Biochemist: A glycine lies exposed on a helix at this site, with no side chain to offer a partner. It belongs to our target, a bacterial prolyl 4-hydroxylase alpha subunit domain-containing protein.

The target sequence: MTDFLEIYDNALSEVHCEQFIEKFNKSPHKQAGRVGHGVDVTKKDSIDIQITSYKDWQKENIIIQNATLAGLVRYMRKFPFMLVGAVSTSIQDPVTGKVRVITHEDIAQMNDENLAGLIRYIYRLGAINIQLYKKSQGGYHHWHSEVYPHPNDSNQDSLHRVLLFSFYLNDIVEGGETEFFYQQKKIRPKAGRMIIAPAGFTHTHRGNIPLSSDKYFLTSWVLFQPAQHLYQRPG

The starting 85-residue minibinder: GVIVIILKVSGDRIDASIFEYLREELIGKSVTLIIVSPPSLEMKKKVNELKRKLEEIAKERGIDLDILIIFIGPREEQEKLVKES

This is the structural model for those sequences.
């Protein structure tokens, strides 16, 4: 049965994972992890850096954006209805010049470069966070999902979330799993492993306490681009 | 490597800034250019002329250019363009 939860090993190199952890540990940008827009350690106990906010993380943001796009190409080729039917799109045949509305079969046959471009036009990434969950202390034991009306965000970005994605930056032998309630799955942290899942309530999840070592976890979201970006009129 | 460029085209104008996408930095490189346009016959004609000009420049400069033309817009306008194409 399809559960829309995909796991891609080696999506980020072990060398990059080690570099990200080292930079995290030396960074002055660490803050207590947030739940919604507040800090509540009884629900989430982590140390976070929102790396999209800082210029000294720009190279790392580019590395993650590229790795994420590669994962999204794999994901949306498998689940092409993320690109077909949601936004009305047609394509011109390069030989005949004839225009037709694209289908899920077109997504299956599209080369990686064209598919990546289409994905980048329709979707955007949210803020990228690296999170440290301390051994035997950290965790995100509260069951949660990523789509909700935000009390203070006038843009309501959290309502536009379609997917979540995460990279594990290190192996955790005991504990530290990402647990999905309805899928009845626990995903073991493994350096360079990426997970992609729908962001809504069907993929409610939590982070178990890492028992054997500190856990370093990178996470963000895939959102629709704003409508004014997607739609345009002849001038 | 392969460079992916998204070129959003709207209105009546094709100006000099569009041709700047084929800069000297791209000489000898592979480029995928995705032209995104409103769905109308008028715009289809314009983006195809743009495609032809970009292909000429790419050939002249030794840029390996692959162009995809897509139309994004309301379903009714898409259906009209499909029938007319």
């Amino acid at each position: 049965m399809t559960d829309f939860l995909e796991i891609y090993d080696n999506a980020l190199s072990e060398v990059h994972c080690e570099q990200f952890i080292e930079k995290f540990n030396k960074s002055p940008h660490k803050q207590a992890g947030r739940v919604g827009h507040g800090v509540d350690v009884t629900k989430k106990d982590s140390i976070d850096i929102q790396i999209t906010s800082y210029k000294d993380w720009q190279k790392e943001n580019i590395i993650i954006q590229n790795a994420t796009l590669a994962g999204l190409v794999r994901y949306m080729r498998k689940f092409p209805f993320m690109l077909v039917g949601a936004v009305s799109t047609s394509i011109q045949d390069p030989v005949t010049g004839k225009v037709r509305v694209i289908t899920h079969e077109d997504i299956a046959q599209m080369n990686d470069e064209n598919l990546a471009g289409l994905i980048r036009y329709i979707y955007r990434l949210g803020a990228i966070n690296i999170q440290l969950y301390k051994k035997s202390q950290g965790g995100y034991h509260h069951w949660h999902s990523e789509v909700y009306p935000h009390p203070n965000d006038s843009n309501q970005d959290s309502l536009h979330r379609v997917l979540l994605f995460s990279f594990y930056l290190n192996d955790i032998v005991e504990g530290g799993e990402t647990e999905f309630f309805y899928q009845q799955k626990k995903i073991r942290p493994k350096a360079g492993r990426m997970i992609i899942a729908p962001a809504g309530f069907t993929h409610t999840h939590r982070g178990n306490i890492p028992l054997s070592s500190d856990k370093y976890f990178l996470t963000s979201w895939v959102l629709f681009q704003p409508a004014q970006h997607l739609y345009q009129r002849p001038g | 490597g392969v460079i992916v460029i998204i070129l959003k085209v709207s209105g009546d104008r094709i100006d000099a800034s569009i041709f700047e996408y084929l800069r000297e930095e791209l000489i000898g490189k592979s480029v995928t250019l995705i032209i995104v346009s409103p769905p109308s016959l008028e715009m289809k004609k314009k983006v195809n002329e743009l495609k032809r000009k970009l292909e000429e420049i790419a050939k002249e400069r030794g840029i390996d250019l692959d162009i995809l033309i897509i139309f994004i817009g309301p379903r009714e306008e898409q259906e009209k363009l499909v029938k007319e194409s």

How should I read the results?

Structural biologist: Every structure and every effect on binding is a model's prediction, not a measurement. Swaps are always in the binder. Residues numbered above 85 are the target's, and lower ones are the binder's unless I say otherwise.

Biochemist: What does F71L do?

Structural biologist: Phe71, on the fourth strand, pairs its backbone with Ser90 and rests against Val99. The swap is disfavored by the calculation. Leucine keeps both partners, though Lys44 leaves Val99. The larger ring may fill this space better.

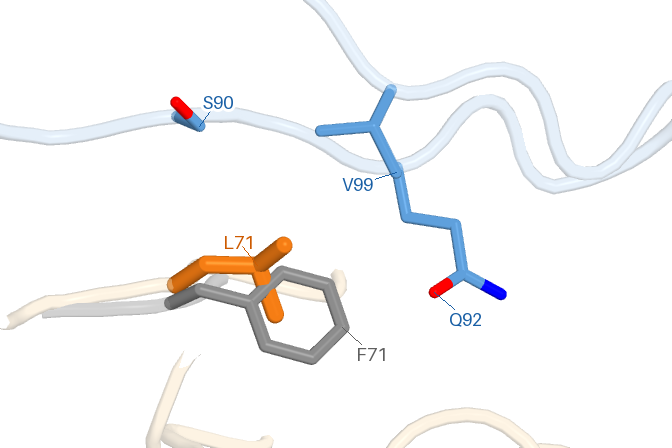
F71L beside target Ser90, Gln92 and Val99, with the old side chain gray, the new one orange and target residues blue. Throughout, dashed lines are the polar contacts of just the one model drawn; the description keeps to bonds found in a majority of the models.

Biochemist: And L68M, on the same strand?

Structural biologist: Leu68 touches Ile91 and Asn114. Predicted binding is improved, making this the current lead. Methionine keeps both contacts and adds Met110, probably because its flexible chain reaches farther.

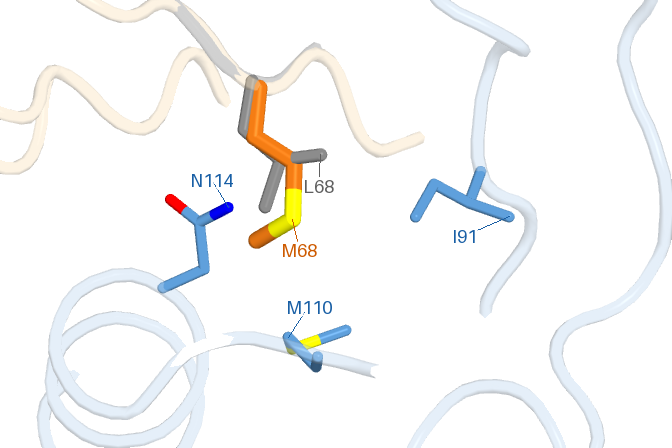
L68M with target Ile91, Met110 and Asn114.

Biochemist: What about I27S+I72V?

Structural biologist: Loop residue Ile27 has no lasting target contact, while Ile72 meets Thr89, Tyr121 and Tyr231. The predicted effect is positive, and both swaps carry forward. Valine retains those partners and Ile70 gains Thr89. The strand may settle more comfortably, but neither swap can be credited alone.

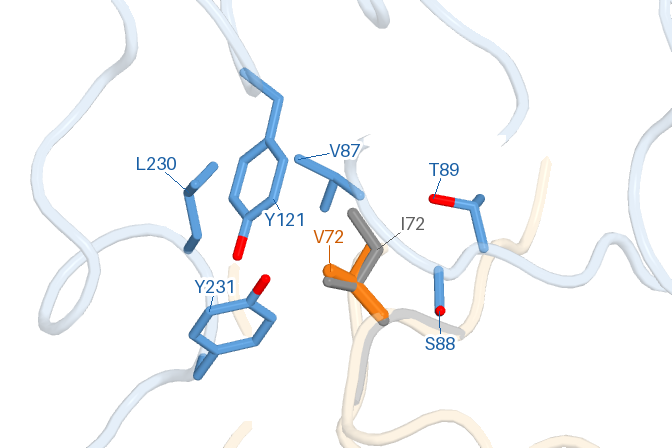
I72V with target Thr89, Tyr121 and Tyr231.

Biochemist: How does L22P+R23K+Q78N fare?

Structural biologist: Loop residues Leu22 and Arg23 lack steady partners. Gln78, on the second helix, hydrogen-bonds to Ser88 and Ser90 and touches Thr89. This candidate is expected to be a stronger binder and becomes the current lead. Lys23 forms a salt bridge with Glu113, Asn78 bonds to both serines, and Pro22 grazes target Asn66. Phe19 also gains target Leu69, Ala116 and Gly117, that exposed glycine. Charge pairing and added burial could both contribute.

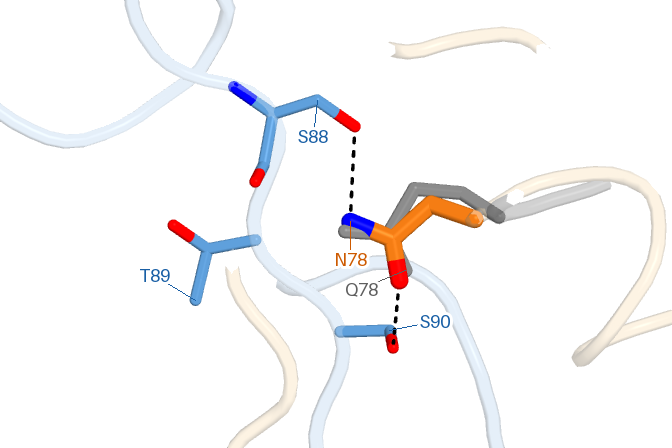
Q78N with target Ser88, Thr89 and Ser90.

Biochemist: And F19I+S37R+N78E?

Structural biologist: Phe19 covers that helical patch plus Arg120, Ser37 brushes Gln232, and Asn78 holds the serines. Predicted binding is sharply reduced. Ile19 loses target Leu69 and Gly117, although Arg37 bonds to the His229 backbone and Glu78 still bonds to both serines. Losing the ring or partly burying new charges may be responsible.

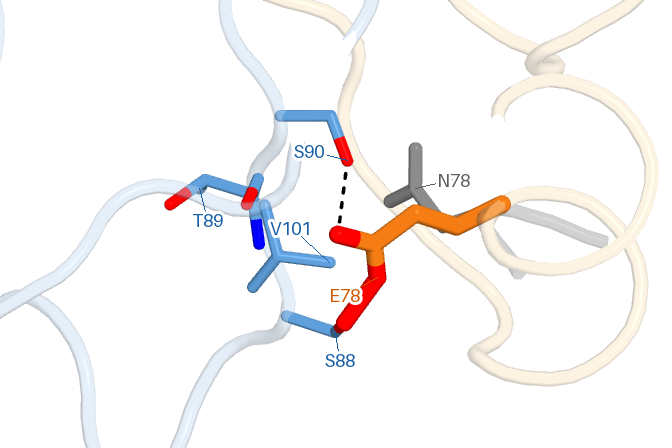
N78E with target Ser88, Thr89, Ser90 and Val101.

Biochemist: What happens with K23Y+V36N?

Structural biologist: Lys23 pairs with Glu113, while Val36, on the third strand, touches Tyr121 and bonds through its backbone to Gln232. The calculation strongly disfavors this candidate. Tyr23 finds no steady partner, and Asn36 keeps a backbone bond but leaves Tyr121. Giving up both a salt bridge and a nonpolar contact is the likely cost.

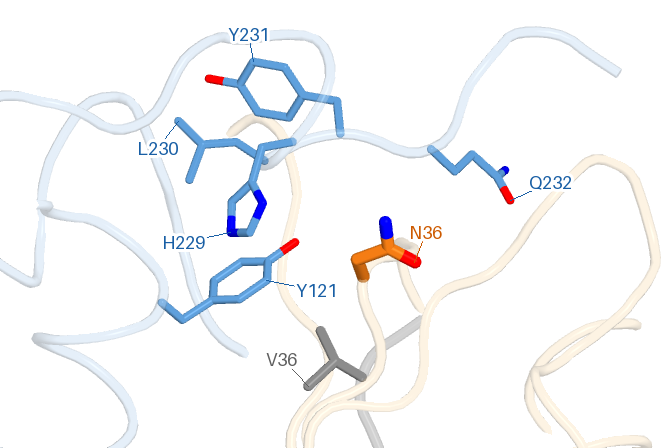
V36N with target Tyr121 and Gln232, the old binder overlaid on the new pose.

Biochemist: And I69T?

Structural biologist: Ile69 lies against Gln92, and their backbones pair. Predicted binding is essentially unchanged, so the current lead stays. Threonine preserves both interactions, suggesting that the backbone matters most here.

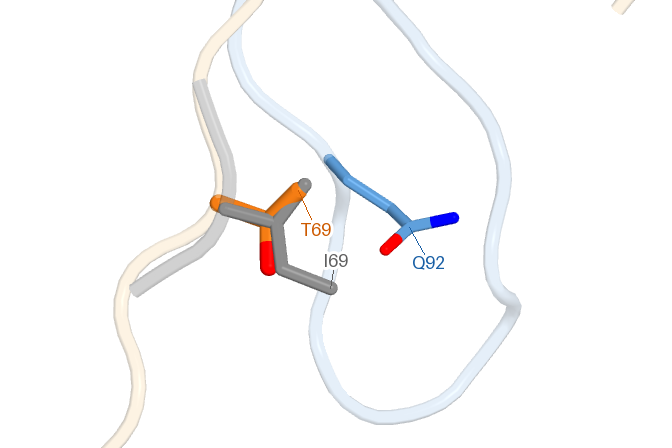
I69T with target Gln92.

Biochemist: What of S30T+T32V+V82I?

Structural biologist: On the third strand, Ser30 has no regular partner and Thr32 touches Glu113. Helical Val82 meets Val99 and Arg100. This candidate is predicted to bind more weakly. Ile82 adds Ser90 and Val101, but Thr30 stays unengaged, Val32 leaves Glu113, and Ile34 and Val36 lose their hold on the target helix. That loosening may outweigh the gains.

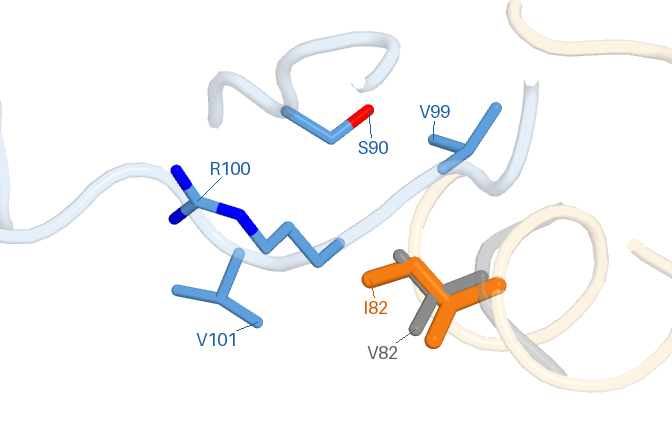
V82I with target Ser90, Val99, Arg100 and Val101.

Biochemist: How about N48L+R75Y, one in each helix?

Structural biologist: Asn48 hydrogen-bonds to Gln92, and Arg75 skims Ser88. The predicted effect is about neutral, and neither swap is kept. Leu48 rests against Gln92 and Tyr75 remains peripheral. Lys51 picks up a bond to Gln92, perhaps compensating.

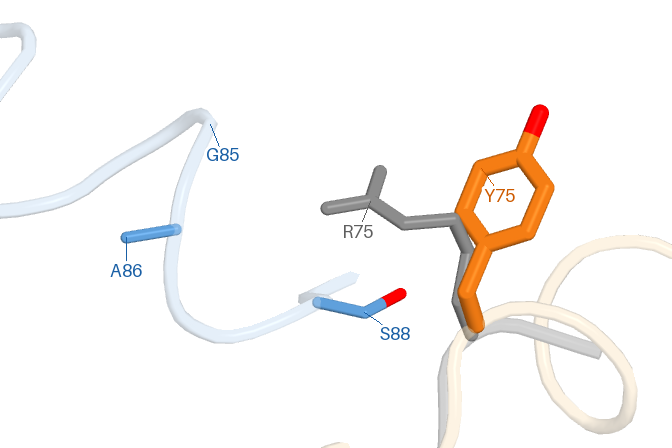
R75Y with target Gly85, Ala86 and Ser88.

Biochemist: And L81I?

Structural biologist: Leu81, on the second helix, leans on Val99. The candidate is expected to be a weaker binder. Isoleucine only grazes Val99 and Ser90, so branching nearer the backbone probably fits less well.

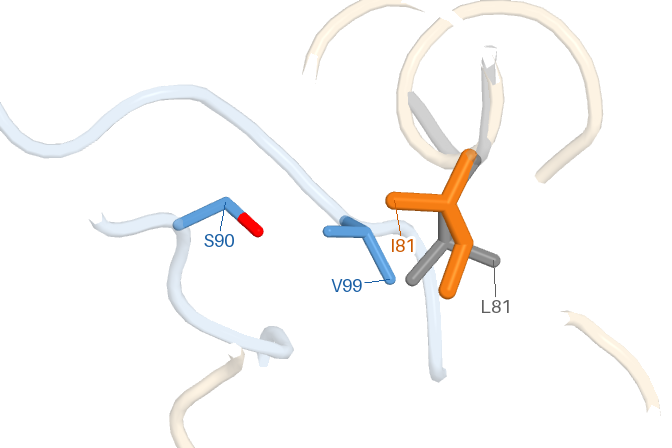
L81I with target Ser90 and Val99.

Biochemist: What does Y21V do?

Structural biologist: Tyr21, on the second strand, spans target Leu69, Val73, Asp112 and Ala116. Predicted binding stays about level, and tyrosine remains. Valine trades those partners for Glu113. The contacts don't explain why that costs so little.

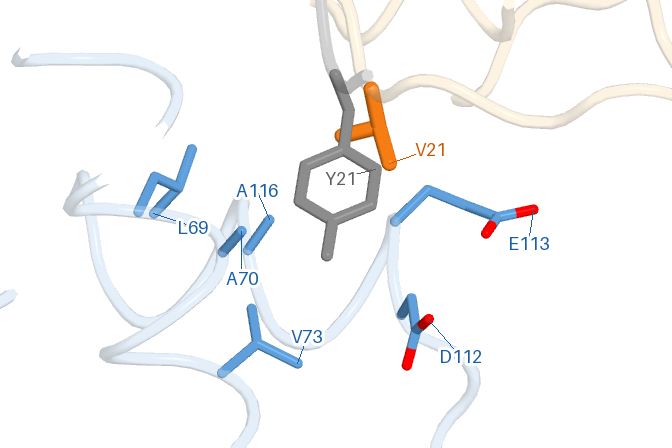
Y21V with target Leu69, Val73, Asp112, Glu113 and Ala116.

Biochemist: And V36M+K44R+R75M?

Structural biologist: Val36 meets Tyr121 and Gln232, and Arg75 brushes Ser88. Lys44, on the first helix, touches Val99 and bonds to the Gly97 backbone. The predicted effect is negative. Arg44 adds a bond to Gln92 and Met75 stays marginal, while Met36 loses the Gln232 bond. Ile34 also leaves Gly117 and Met68 leaves Ile91, so added bulk may shift the sheet.

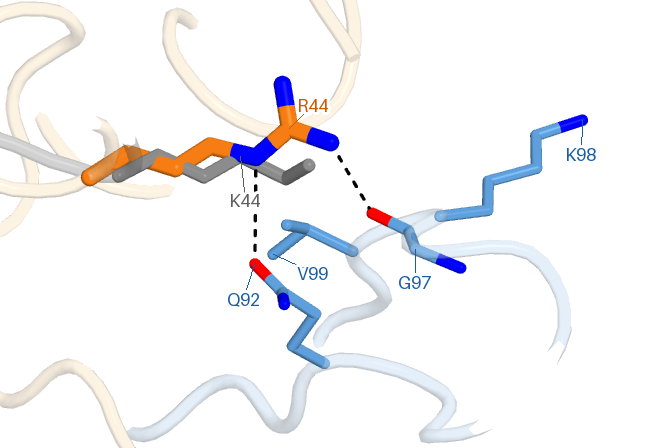
K44R with target Gln92, Gly97, Lys98 and Val99.

Biochemist: What about Y21F+V82A?

Structural biologist: Tyr21 covers the patch around Ala116, and Val82 touches Val99 and Arg100. The calculation shows no real preference, so the current lead stands. Phe21 keeps the same partners, while Ala82 makes only glancing contact. Neither the hydroxyl nor valine's bulk appears essential.

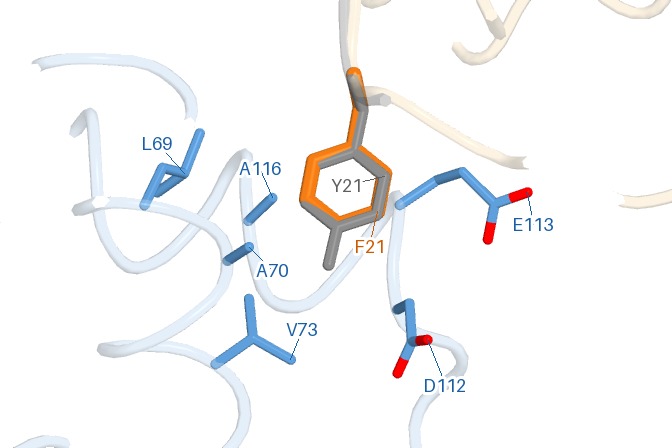
Y21F with target Leu69, Val73, Asp112 and Ala116.

Biochemist: And D66T?

Structural biologist: Asp66, on the fourth strand, hydrogen-bonds to Asn114. This candidate is predicted to bind far more weakly. Threonine has no stable target contact. The carboxylate probably helps position the binder through a bond that the shorter side chain cannot make.

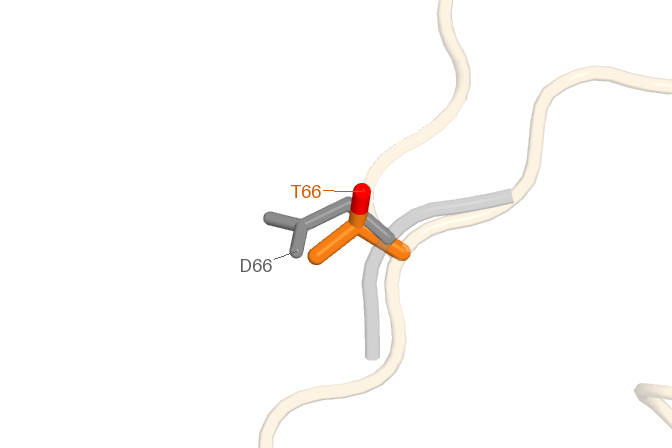
D66T with the old binder overlaid on the new pose and no target residue near enough to draw.

Biochemist: How does V2I+I34K fare?

Structural biologist: Val2, on the first strand, touches Glu113, and Ile34 covers Asn114 and Gly117. Predicted binding is reduced. Ile2 keeps its partner, while Lys34 bonds to Asn114 but leaves Gly117. A charged group may suit the bare surface over glycine poorly.

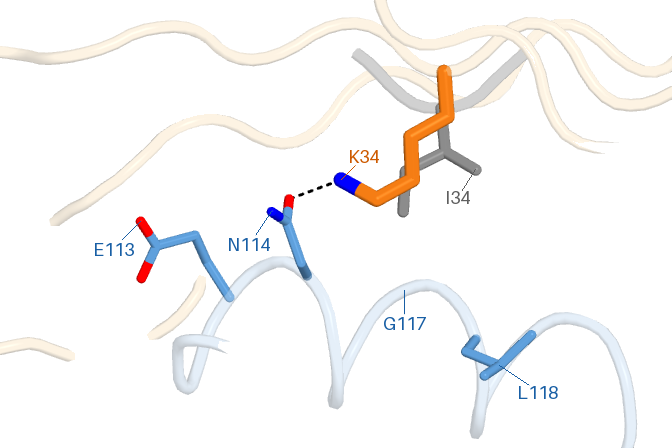
I34K with target Glu113, Asn114, Gly117 and Leu118.

Biochemist: And I6N+K23N?

Structural biologist: Ile6, on the first strand, sits over Gly117, and Lys23 pairs with Glu113. The predicted effect is strongly negative. Asn6 only skims Gly117 and Arg120, Asn23 loses the salt bridge, and Phe19 slips off target Leu69 and Ala116. Both the lost nonpolar cover and the lost charge could matter.

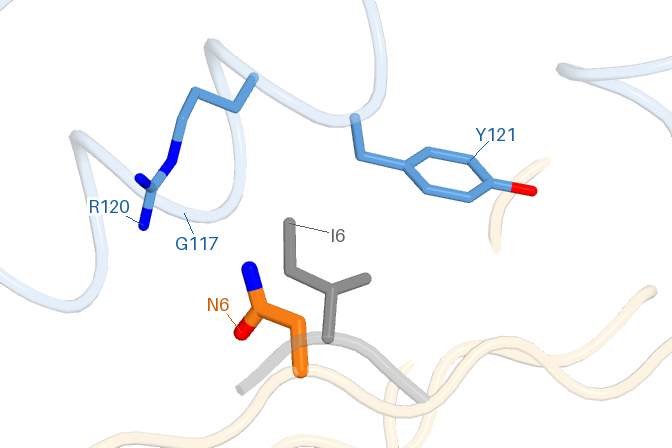
I6N with target Gly117, Arg120 and Tyr121.

Biochemist: What happens with K44Q+V72A?

Structural biologist: Lys44 engages Gly97 and Val99, while Val72 touches Thr89 and Tyr121. The calculation disfavors the pair. Gln44 bonds to Gly97 and Gln92 but leaves Val99, and Ala72 loses Thr89. The shorter side chains probably bury too little surface.

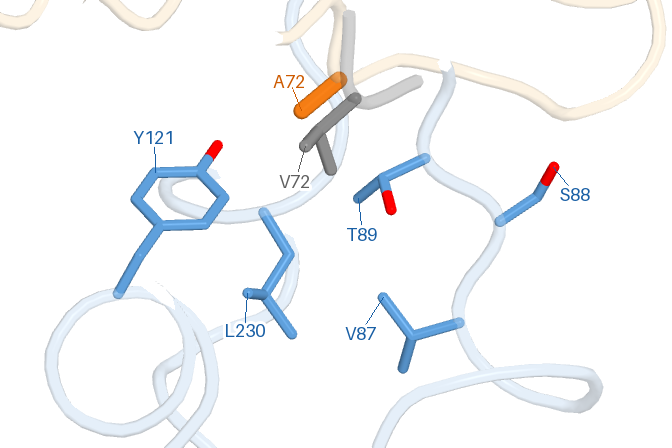
V72A with target Thr89 and Tyr121.

Biochemist: And I69T+I70Y+L81W?

Structural biologist: Ile69 pairs with Gln92, Ile70 touches Thr89 and Ile91, and Leu81 meets Val99. This candidate is expected to be a much weaker binder. Those partners remain and Trp81 bonds to Ser90, but Ile34 loses Asn114, Lys44 loses Val99 and Met68 loses Met110. Since I69T alone is about neutral, crowding by one or both rings is plausible.

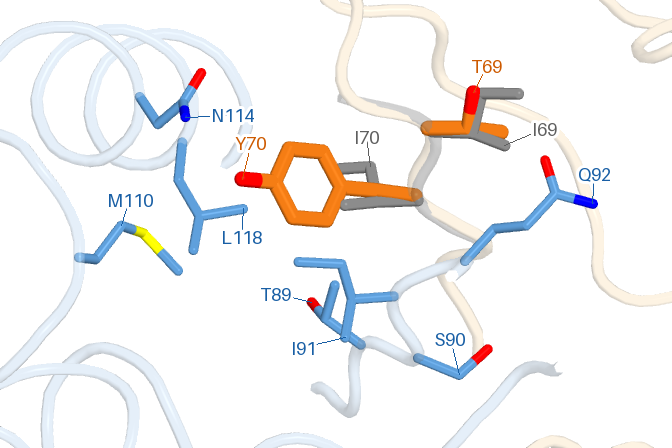
I70Y+I69T with target Thr89, Ile91, Gln92 and Met110.

Biochemist: Which design comes out best overall?

Structural biologist: The one carrying L22P+R23K+I27S+L68M+I72V+Q78N. It is predicted to bind far more tightly than the start, and its interface is modelled with confidence.

Its sequence: GVIVIILKVSGDRIDASIFEYPKEELSGKSVTLIIVSPPSLEMKKKVNELKRKLEEIAKERGIDLDIMIIFVGPREENEKLVKES

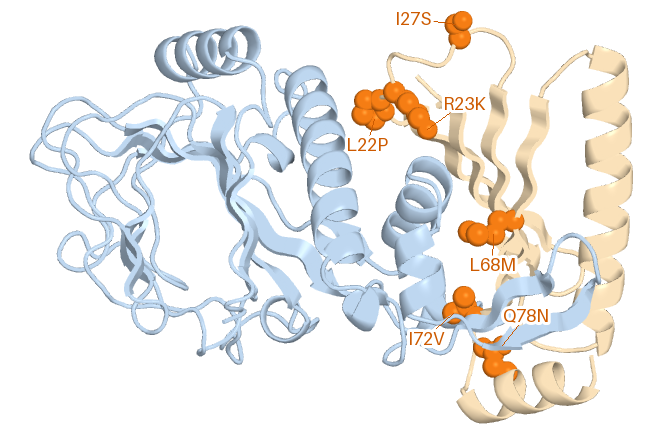
The final complex, with the target pale blue, the binder pale orange and side chains that differ from the start as orange spheres.

Biochemist: So what does this target want from a binder?

Structural biologist: The predictions favor a strand whose backbone pairs with Ser88, Ser90 and Gln92, carrying methionine at 68, phenylalanine at 71 and modest aliphatic side chains at 70 and 72. Leucine at 81 suits Val99, and aspartate at 66 suits Asn114. Judging from combined swaps, they also favor nonpolar cover over Gly117 from positions 6, 19 and 34, valine at 36 against Tyr121, lysine at 23 facing Glu113, and asparagine at 78 beside the serines.

Positions 21 and 69 look tolerant. The predictions argue against polar groups over the glycine, large rings at 70 and 81 together, and surrendering the Asp66 bond or the Lys23 salt bridge. An extra hydrogen bond seems a poor trade when nonpolar contacts come apart elsewhere.